# Shaping a nanobody against an FxLYD domain-containing protein

Our target is an FxLYD domain-containing protein from Nitrosotalea, and the sequence we use may be a single domain of it.

Target sequence: MPTFSFSNMTCTEGVGNVLLTGQFNNNDTFYSVIFLKMLIQDKNGNDLATGYGNISDIKPHESKIFHAITRFSGSFSSCTVQVDNVIPK

The binder is a nanobody of 116 residues.

Starting design: QVQLQESGGGLVQAGGSLRLSCVASGRTISDDAVVWFRQAPGKERKFVAAIYKSSTKDAESVKGRFTISRDNAKNTVHLQMNSLKPEDTAVYYCHSQDSEEFGPYWGKGTQVTVSS

Predicted complex (target, then binder):
């Protein structure tokens, strides 16, 4: 079972930005903060932009909706997210 | 309109100290997770330290040398940087995210240069 997992992710273009919304699932201990790093890539897998988000006060076995945002204008093919850093409780 | 303004950078000899400040205006950041990042020339931005309420996290490369703190009365986050090394040379950025408005808030950065 992974320590953290993501589900129900949607990536949406806005004006001058890209918003990633999804569900973060905590299968580990209590964390005061989970820091997220979002990557936007073109069709060839090249990094176009980096975005950030965070989730606060997440209990063991809790799921929370998260948002990550990247300032970006232009075409992109995919957006992904990963845990960048944490603050344990 | 939300703005973050970093200050306190400069040129310092190895072993010296600097104290960075990030002052926010346009919203209160006392309940935000506030992060210091740094970026050396030609490298990606890297996590340095973060604070959320009373909890903090330091990158391994700065542990024991840097201390992040907040002064909520002044809507300010500080980074006390001691025992500075040439490897700490970078532009330091303050970051706060307002999830309700979808805007990441970044300062323009403050240059820290550590000479040997």
């Amino acid at each position: 079972m992974p320590t953290f997992s993501f589900s129900n992710m949607t990536c949406t273009e806005g004006v001058g930005n890209v918003l990633l919304t999804g569900q973060f699932n905590n299968n580990d201990t209590f964390y005061s903060v989970i820091f997220l790093k979002m990557l936007i890539q073109d069709k060839n897998g090249n990094d176009l932009a980096t975005g950030y988000g965070n989730i606060s006060d997440i209990k063991p076995h809790e799921s929370k909706i998260f948002h990550a945002i990247t300032r970006f204008s232009g075409s992109f093919s995919s957006c992904t997210v990963q845990v960048d850093n944490v603050i344990p409780k | 309109q939300v703005q973050l303004q970093e200050s306190g950078g400069g040129l310092v000899q190895a072993g010296g100290s600097l104290r960075l400040s990030c002052v926010a205006s346009g919203r209160t950041i006392s309940d935000d997770a506030v992060v210091w990042f740094r970026q050396a020339p030609g490298k990606e931005r890297k996590f340095v330290a973060a604070i959320y309420k009373s909890s903090t996290k330091d990158a391994e490369s700065v542990k024991g040398r840097f201390t992040i703190s907040r002064d909520n009365a002044k809507n300010t986050v500080h980074l006390q940087m001691n025992s500075l090394k040439p490897e700490d040379t970078a532009v330091y950025y303050c970051h706060s995210q307002d999830s309700e408005e979808f805007g990441p808030y970044w300062g323009k950065g403050t240059q820290v240069t550590v000479s040997s």

The site is made almost entirely of strands. It offers hydrophobic side chains such as the target's L19, V33, F35, Y52, I69 and I87, mixed with polar ones such as S32, K37, N54, S56, H67 and N85, plus D57 in a loop. Numbering runs sequentially along each chain, with no antibody scheme, and both chains have a Y52, so we will keep them apart.

Every structure and binding effect we discuss is computed, and none is measured. Each mutant is built on the best design so far, the current lead, and compared with it.

## 1. F102I

We begin in the binder's CDR3 with F102I, where the phenylalanine rests against the target's L19 and H67. The mutation is predicted to be neutral, so the starting design stays. Isoleucine only grazes the target's I69. Giving up the ring's contacts at no apparent cost suggests that they contribute little in this setting.

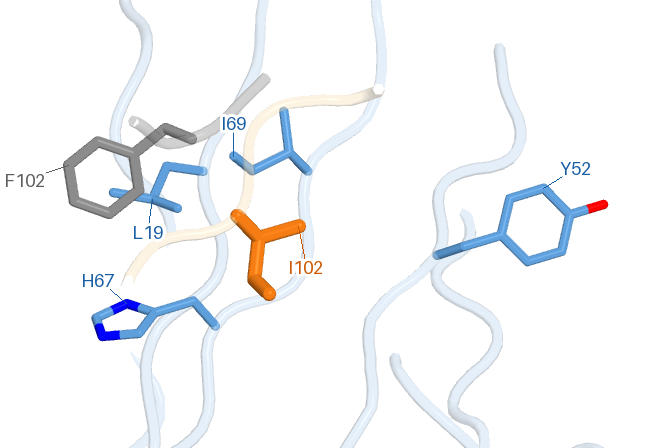
Binder mutation F102I near target L19, Y52, H67 and I69, with the old side chain gray, the new one orange and target residues blue. Throughout, dashed lines are the polar contacts of just the one model drawn; only those that persist from model to model count as bonds in the text.

## 2. P104N

Two positions along, P104N replaces a proline that lies against the target's I69 and R71. Predicted affinity rises sharply, and this mutant becomes the current lead.

Asparagine keeps the I69 contact and hydrogen-bonds to the backbone of the target's Y52, while the binder's K57 picks up contact with target N85. A strand backbone can offer free hydrogen-bonding groups, which an amide is well suited to meet. Releasing proline's constraint on the loop may also help.

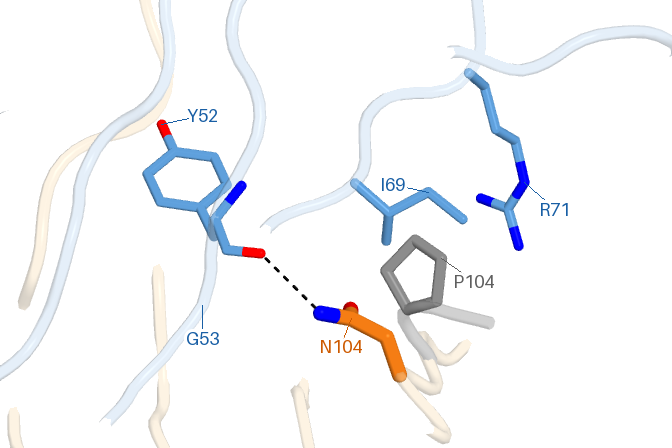
Binder mutation P104N with target Y52, G53, I69 and R71.

## 3. Y52G

Now we move to CDR2 for Y52G. The binder's tyrosine covers the target's S32, V33, S56 and D57, and hydrogen-bonds to D57. This mutant comes out far behind in the prediction, with no reliable binding pose. Glycine has no side chain to supply those contacts, so the tyrosine may be an anchor for the interface.

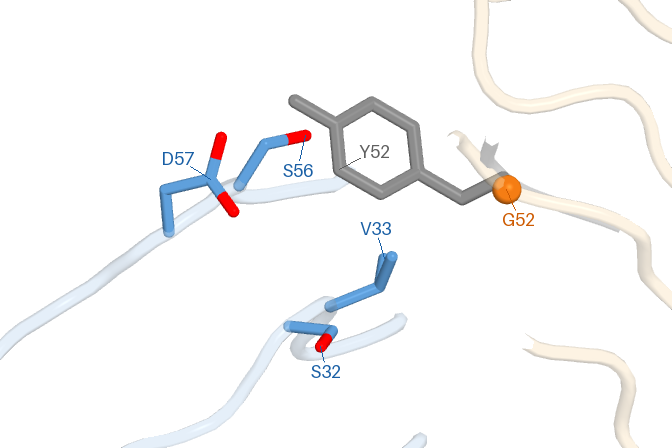
Binder mutation Y52G laid onto the earlier design's pose, with target S32, V33, S56 and D57.

## 4. Y52R

Y52R puts a long, positively charged side chain in place of the same tyrosine, next to the target's acidic D57. It underperforms badly in silico, and again no pose can be trusted. Complementary charge is apparently not enough: a flexible arginine probably cannot reproduce the fit of a flat ring.

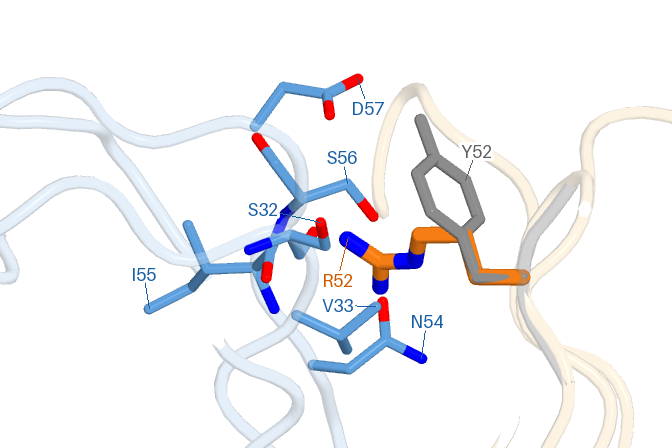
Binder mutation Y52R laid onto the earlier design's pose, with target S32, V33 and N54 through D57.

## 5. F102N

Back in CDR3, F102N makes a polar residue of the phenylalanine, which in the current lead touches target H67. Predicted affinity holds level, and we keep the lead. Asparagine also sits against H67, though the binder's K57 loses target N85. An aromatic ring seems dispensable here.

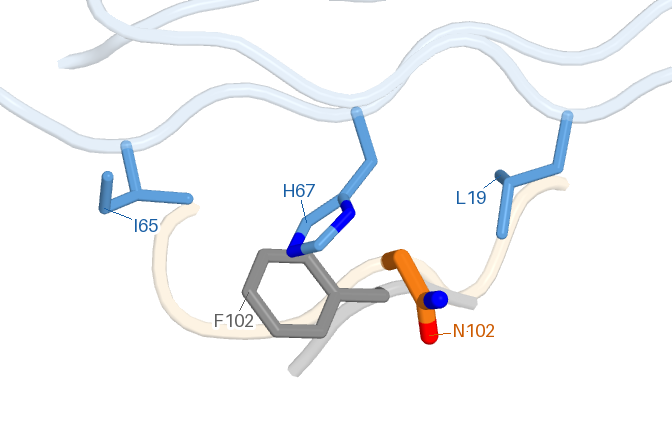
Binder mutation F102N with target L19, I65 and H67.

## 6. S55T

S55T adds a methyl group to a CDR2 serine that only brushes the target's S32 and I87. The prediction shows no real difference, and the mutation is left behind. Threonine skims the same residues, so the methyl presumably finds nothing to fill.

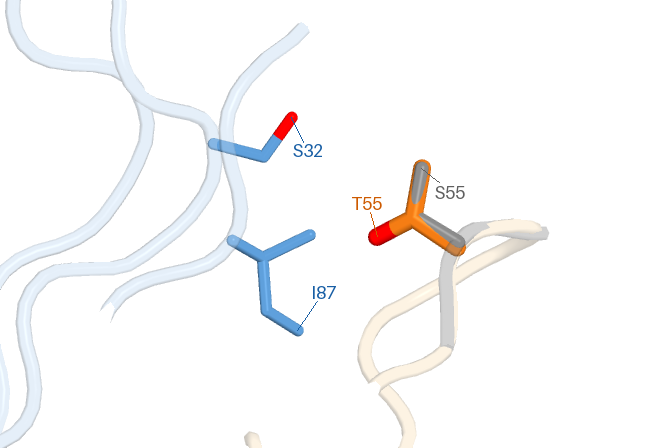
Binder mutation S55T with target S32 and I87.

## 7. D98N

D98N removes a negative charge from CDR3, at an aspartate with no steady contact to the target. The mutation is predicted to improve binding, and it joins P104N in the current lead.

The asparagine itself hardly reaches target N54, but its surroundings change. Binder S99 settles against the target's N54 and I55, and binder S55 hydrogen-bonds to target S32. Meanwhile, binder Q97 gives up its packing on N54 and its bond to the H67 backbone, and binder K57 loses packing on N85. The benefit is probably indirect, perhaps through how the loop sits.

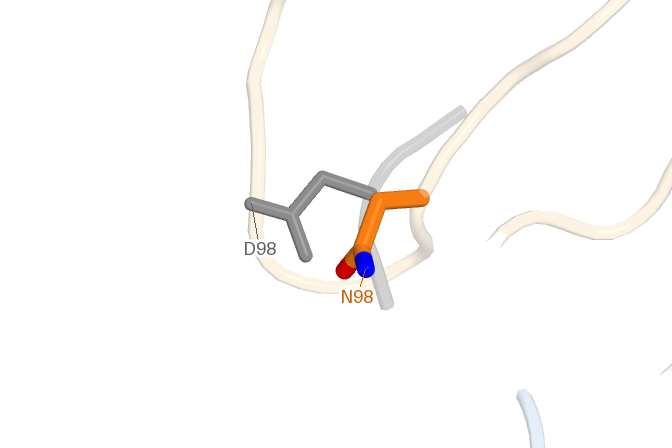
Binder mutation D98N, with no target residue close enough to be drawn.

## 8. S99D

Next door, S99D changes a serine that lies on the target's N54 and I55 and hydrogen-bonds to S56. The two designs finish level in the prediction, so serine stays.

Aspartate packs against I55 and S56, bonds to the S56 backbone and forms a salt bridge with target K64. Binder Q97 recovers its earlier contacts, but binder A33 leaves target F35 and binder S55 loses its bond to S32. Gains and losses may cancel, and a salt bridge must also repay the cost of shedding water.

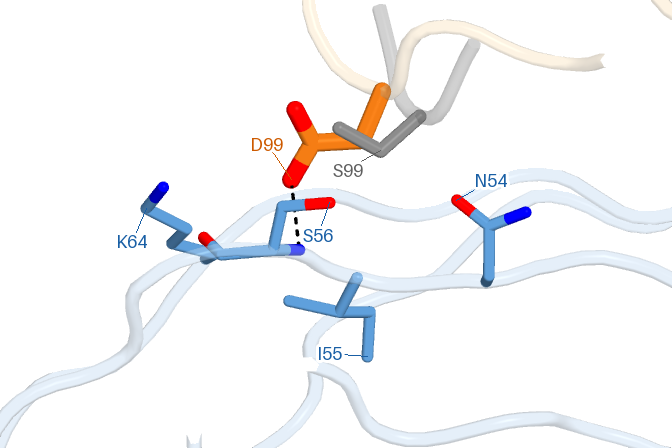
Binder mutation S99D with target N54, I55, S56 and K64.

## 9. S99Q

S99Q tries a longer, uncharged side chain in that serine's place beside target N54, I55 and S56. Predicted affinity falls, and the lead stands.

Glutamine keeps I55 and hydrogen-bonds to S56 and to the backbones of S56 and I65, but no longer packs on N54. Those contacts do not explain the drop, since aspartate also left N54. Possibly the longer chain costs more to hold in position.

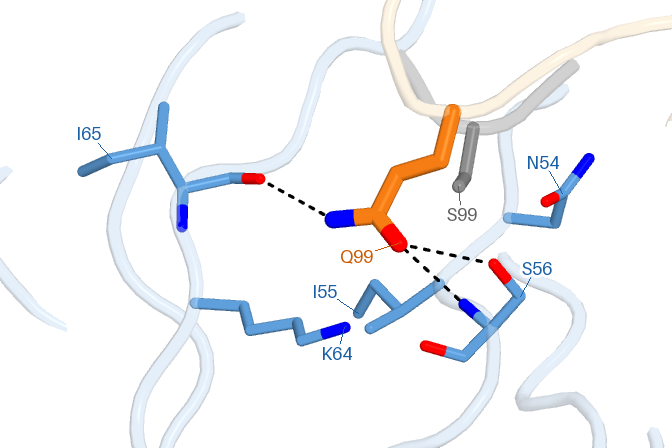
Binder mutation S99Q with target N54, I55, S56, K64 and I65.

## 10. Y52F

Y52F removes just the hydroxyl of the binder's tyrosine, which now hydrogen-bonds to both S56 and D57 on the target. This is predicted to be deleterious, and we keep tyrosine. Phenylalanine preserves the packing on S32, V33, S56 and D57 without the hydrogen bonds, which points fairly cleanly to a contribution from the hydroxyl.

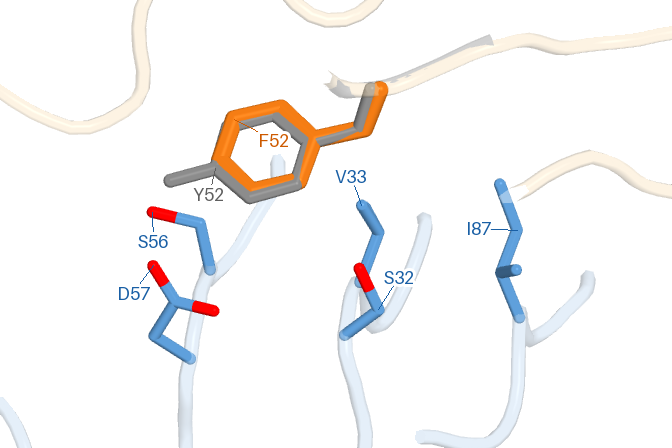
Binder mutation Y52F with target S32, V33, S56, D57 and I87.

## 11. Y52N

With Y52N, we exchange the ring and its bonds to target S56 and D57 for a small amide. Predicted affinity falls steeply, so the lead is unchanged.

Asparagine hydrogen-bonds to the target's S32 and S56 and touches V33, but does not reach D57. Binder F47 also loses target N85, and binder S99 loses its bond to S56. Polar contacts alone seem unable to stand in for the ring.

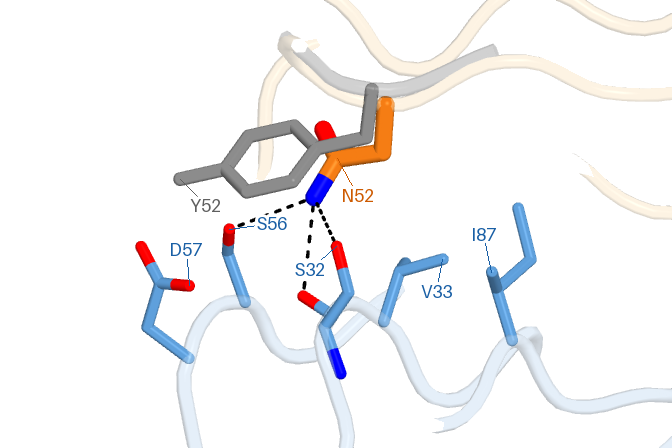
Binder mutation Y52N with target S32, V33, S56, D57 and I87.

## 12. A33R

In CDR1, A33R replaces an alanine tucked against the target's V33 and F35. The mutant underperforms by a wide margin in silico and is set aside. The nanobody adopts a different pose, with arginine touching V33 but not F35. Most likely, this close hydrophobic contact cannot accommodate a long, charged side chain.

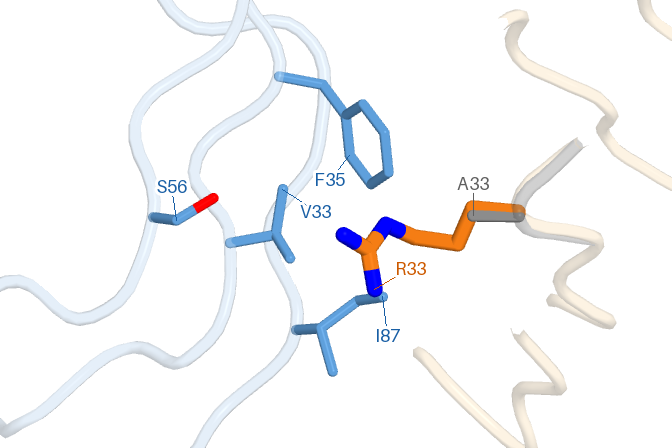
Binder mutation A33R, with the old binder laid onto the new pose, near target V33, F35, S56 and I87.

## 13. K57R

K57R alters a CDR2 lysine that lies on target I87 and hydrogen-bonds to N85 and the V86 backbone. The swap is predicted to be neutral, and lysine stays. Arginine retains N85 and I87 but drops the V86 bond, while binder S55 loses its bond to S32. Neither lost bond appears essential.

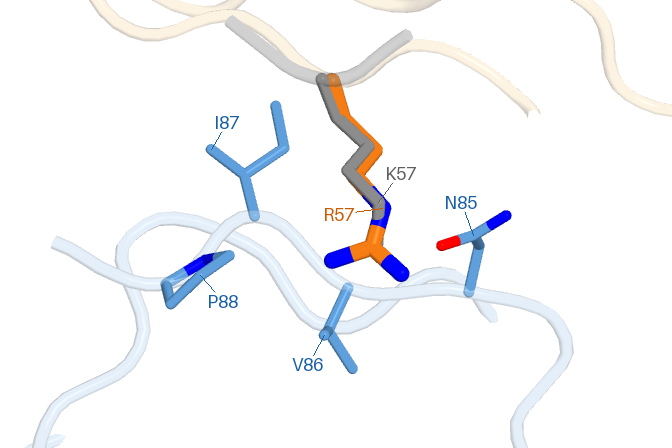
Binder mutation K57R with target N85, V86, I87 and P88.

## 14. K57V

K57V puts a short hydrophobic residue in place of that lysine, with its bonds to target N85 and V86 and its packing on I87. Predicted binding is about the same, as is our lead. Valine keeps only the I87 contact, and the bond from binder S55 to S32 goes again. All three side chains touch I87, so if anything matters here, it is probably that packing.

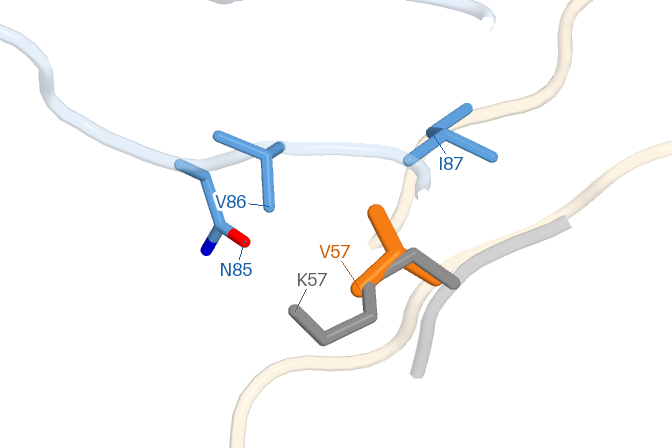
Binder mutation K57V with target N85, V86 and I87.

## 15. Y52S

Y52S keeps a hydroxyl but removes the ring that spans target S32, V33, S56 and D57. It is predicted to impair binding severely, and tyrosine remains.

Serine bonds only to S32. The binder's K53 loses its salt bridge to D57, and its F47 leaves N85. New contacts, including binder A50 on target I87 and binder S54 to target K89, do not compensate. The hydroxyl seems to need the ring to position it.

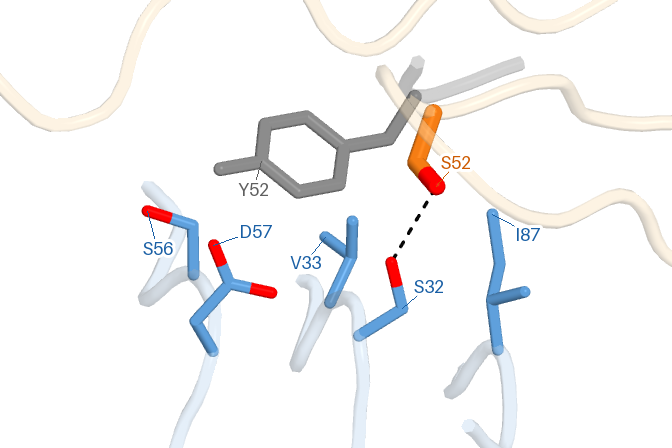
Binder mutation Y52S with target S32, V33, S56, D57 and I87.

## 16. F102I

We now try F102I on the lead carrying D98N+P104N, where the phenylalanine rests on target L19 and H67. This time the mutant comes out ahead in the prediction and becomes the current lead.

Isoleucine holds both contacts. Binder Q97 regains its bond to the H67 backbone, and binder N104 gains a steady bond to the target's Y52 backbone, which the previous lead lacked. The smaller side chain may let this version of CDR3 seat better. Because the same mutation was neutral at the start, its value appears to depend on its neighbors.

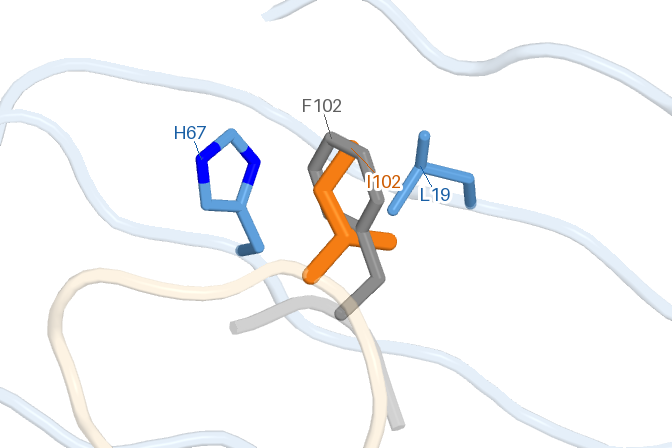
Binder mutation F102I with target L19 and H67.

## 17. I102V

I102V trims one carbon from the isoleucine lying against target L19 and H67. The mutant neither outperforms nor underperforms in silico, so we keep isoleucine. Valine touches the same residues, suggesting that either branched side chain serves.

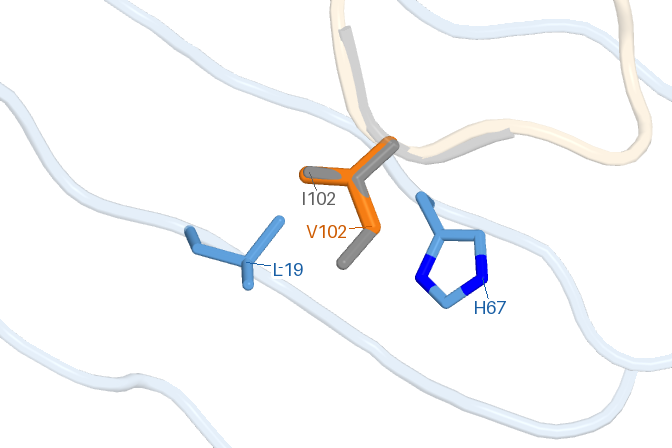
Binder mutation I102V with target L19 and H67.

## What this target wants from a binder

Our best design is D98N+F102I+P104N. It comes out far ahead of the start in the prediction, with a confidently modelled interface.

Final design: QVQLQESGGGLVQAGGSLRLSCVASGRTISDDAVVWFRQAPGKERKFVAAIYKSSTKDAESVKGRFTISRDNAKNTVHLQMNSLKPEDTAVYYCHSQNSEEIGNYWGKGTQVTVSS

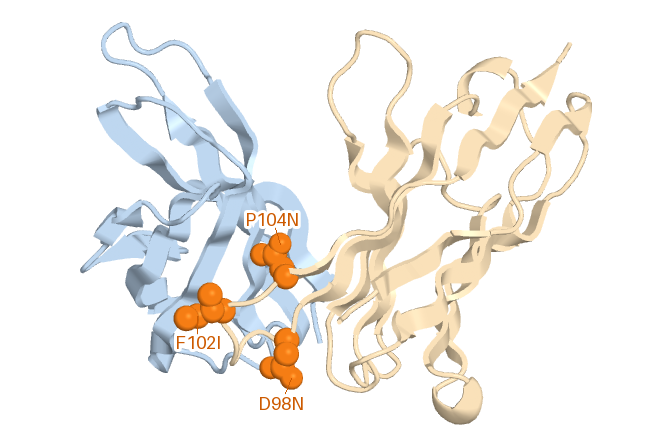
The final complex, with the target pale blue, the binder pale orange and side chains that differ from the start as orange spheres.

The predictions favor tyrosine at binder position 52, with its ring over target S32 and V33 and its hydroxyl bonded to S56 and D57. They also favor a small residue at 33, where alanine joins binder V35, F47 and A50 around target F35. Binder F37 and W106 pack on target Y52, while binder E44 and K53 pair with target K37 and D57. Of these supporting positions, only 33 was varied.

In CDR3, the predictions favor asparagine at 104 to meet the target's Y52 backbone, and asparagine over aspartate at 98. With those in place, isoleucine or valine suits 102, against target L19 and H67. A short polar residue suits 99, beside the unvaried Q97 and its bonds to target N54 and H67. Positions 55 and 57 tolerate the replacements tried.

The predictions argue against replacing the binder's Y52, putting arginine at 33 or lengthening 99 to glutamine. They also warn us that a new hydrogen bond or salt bridge need not make a better design.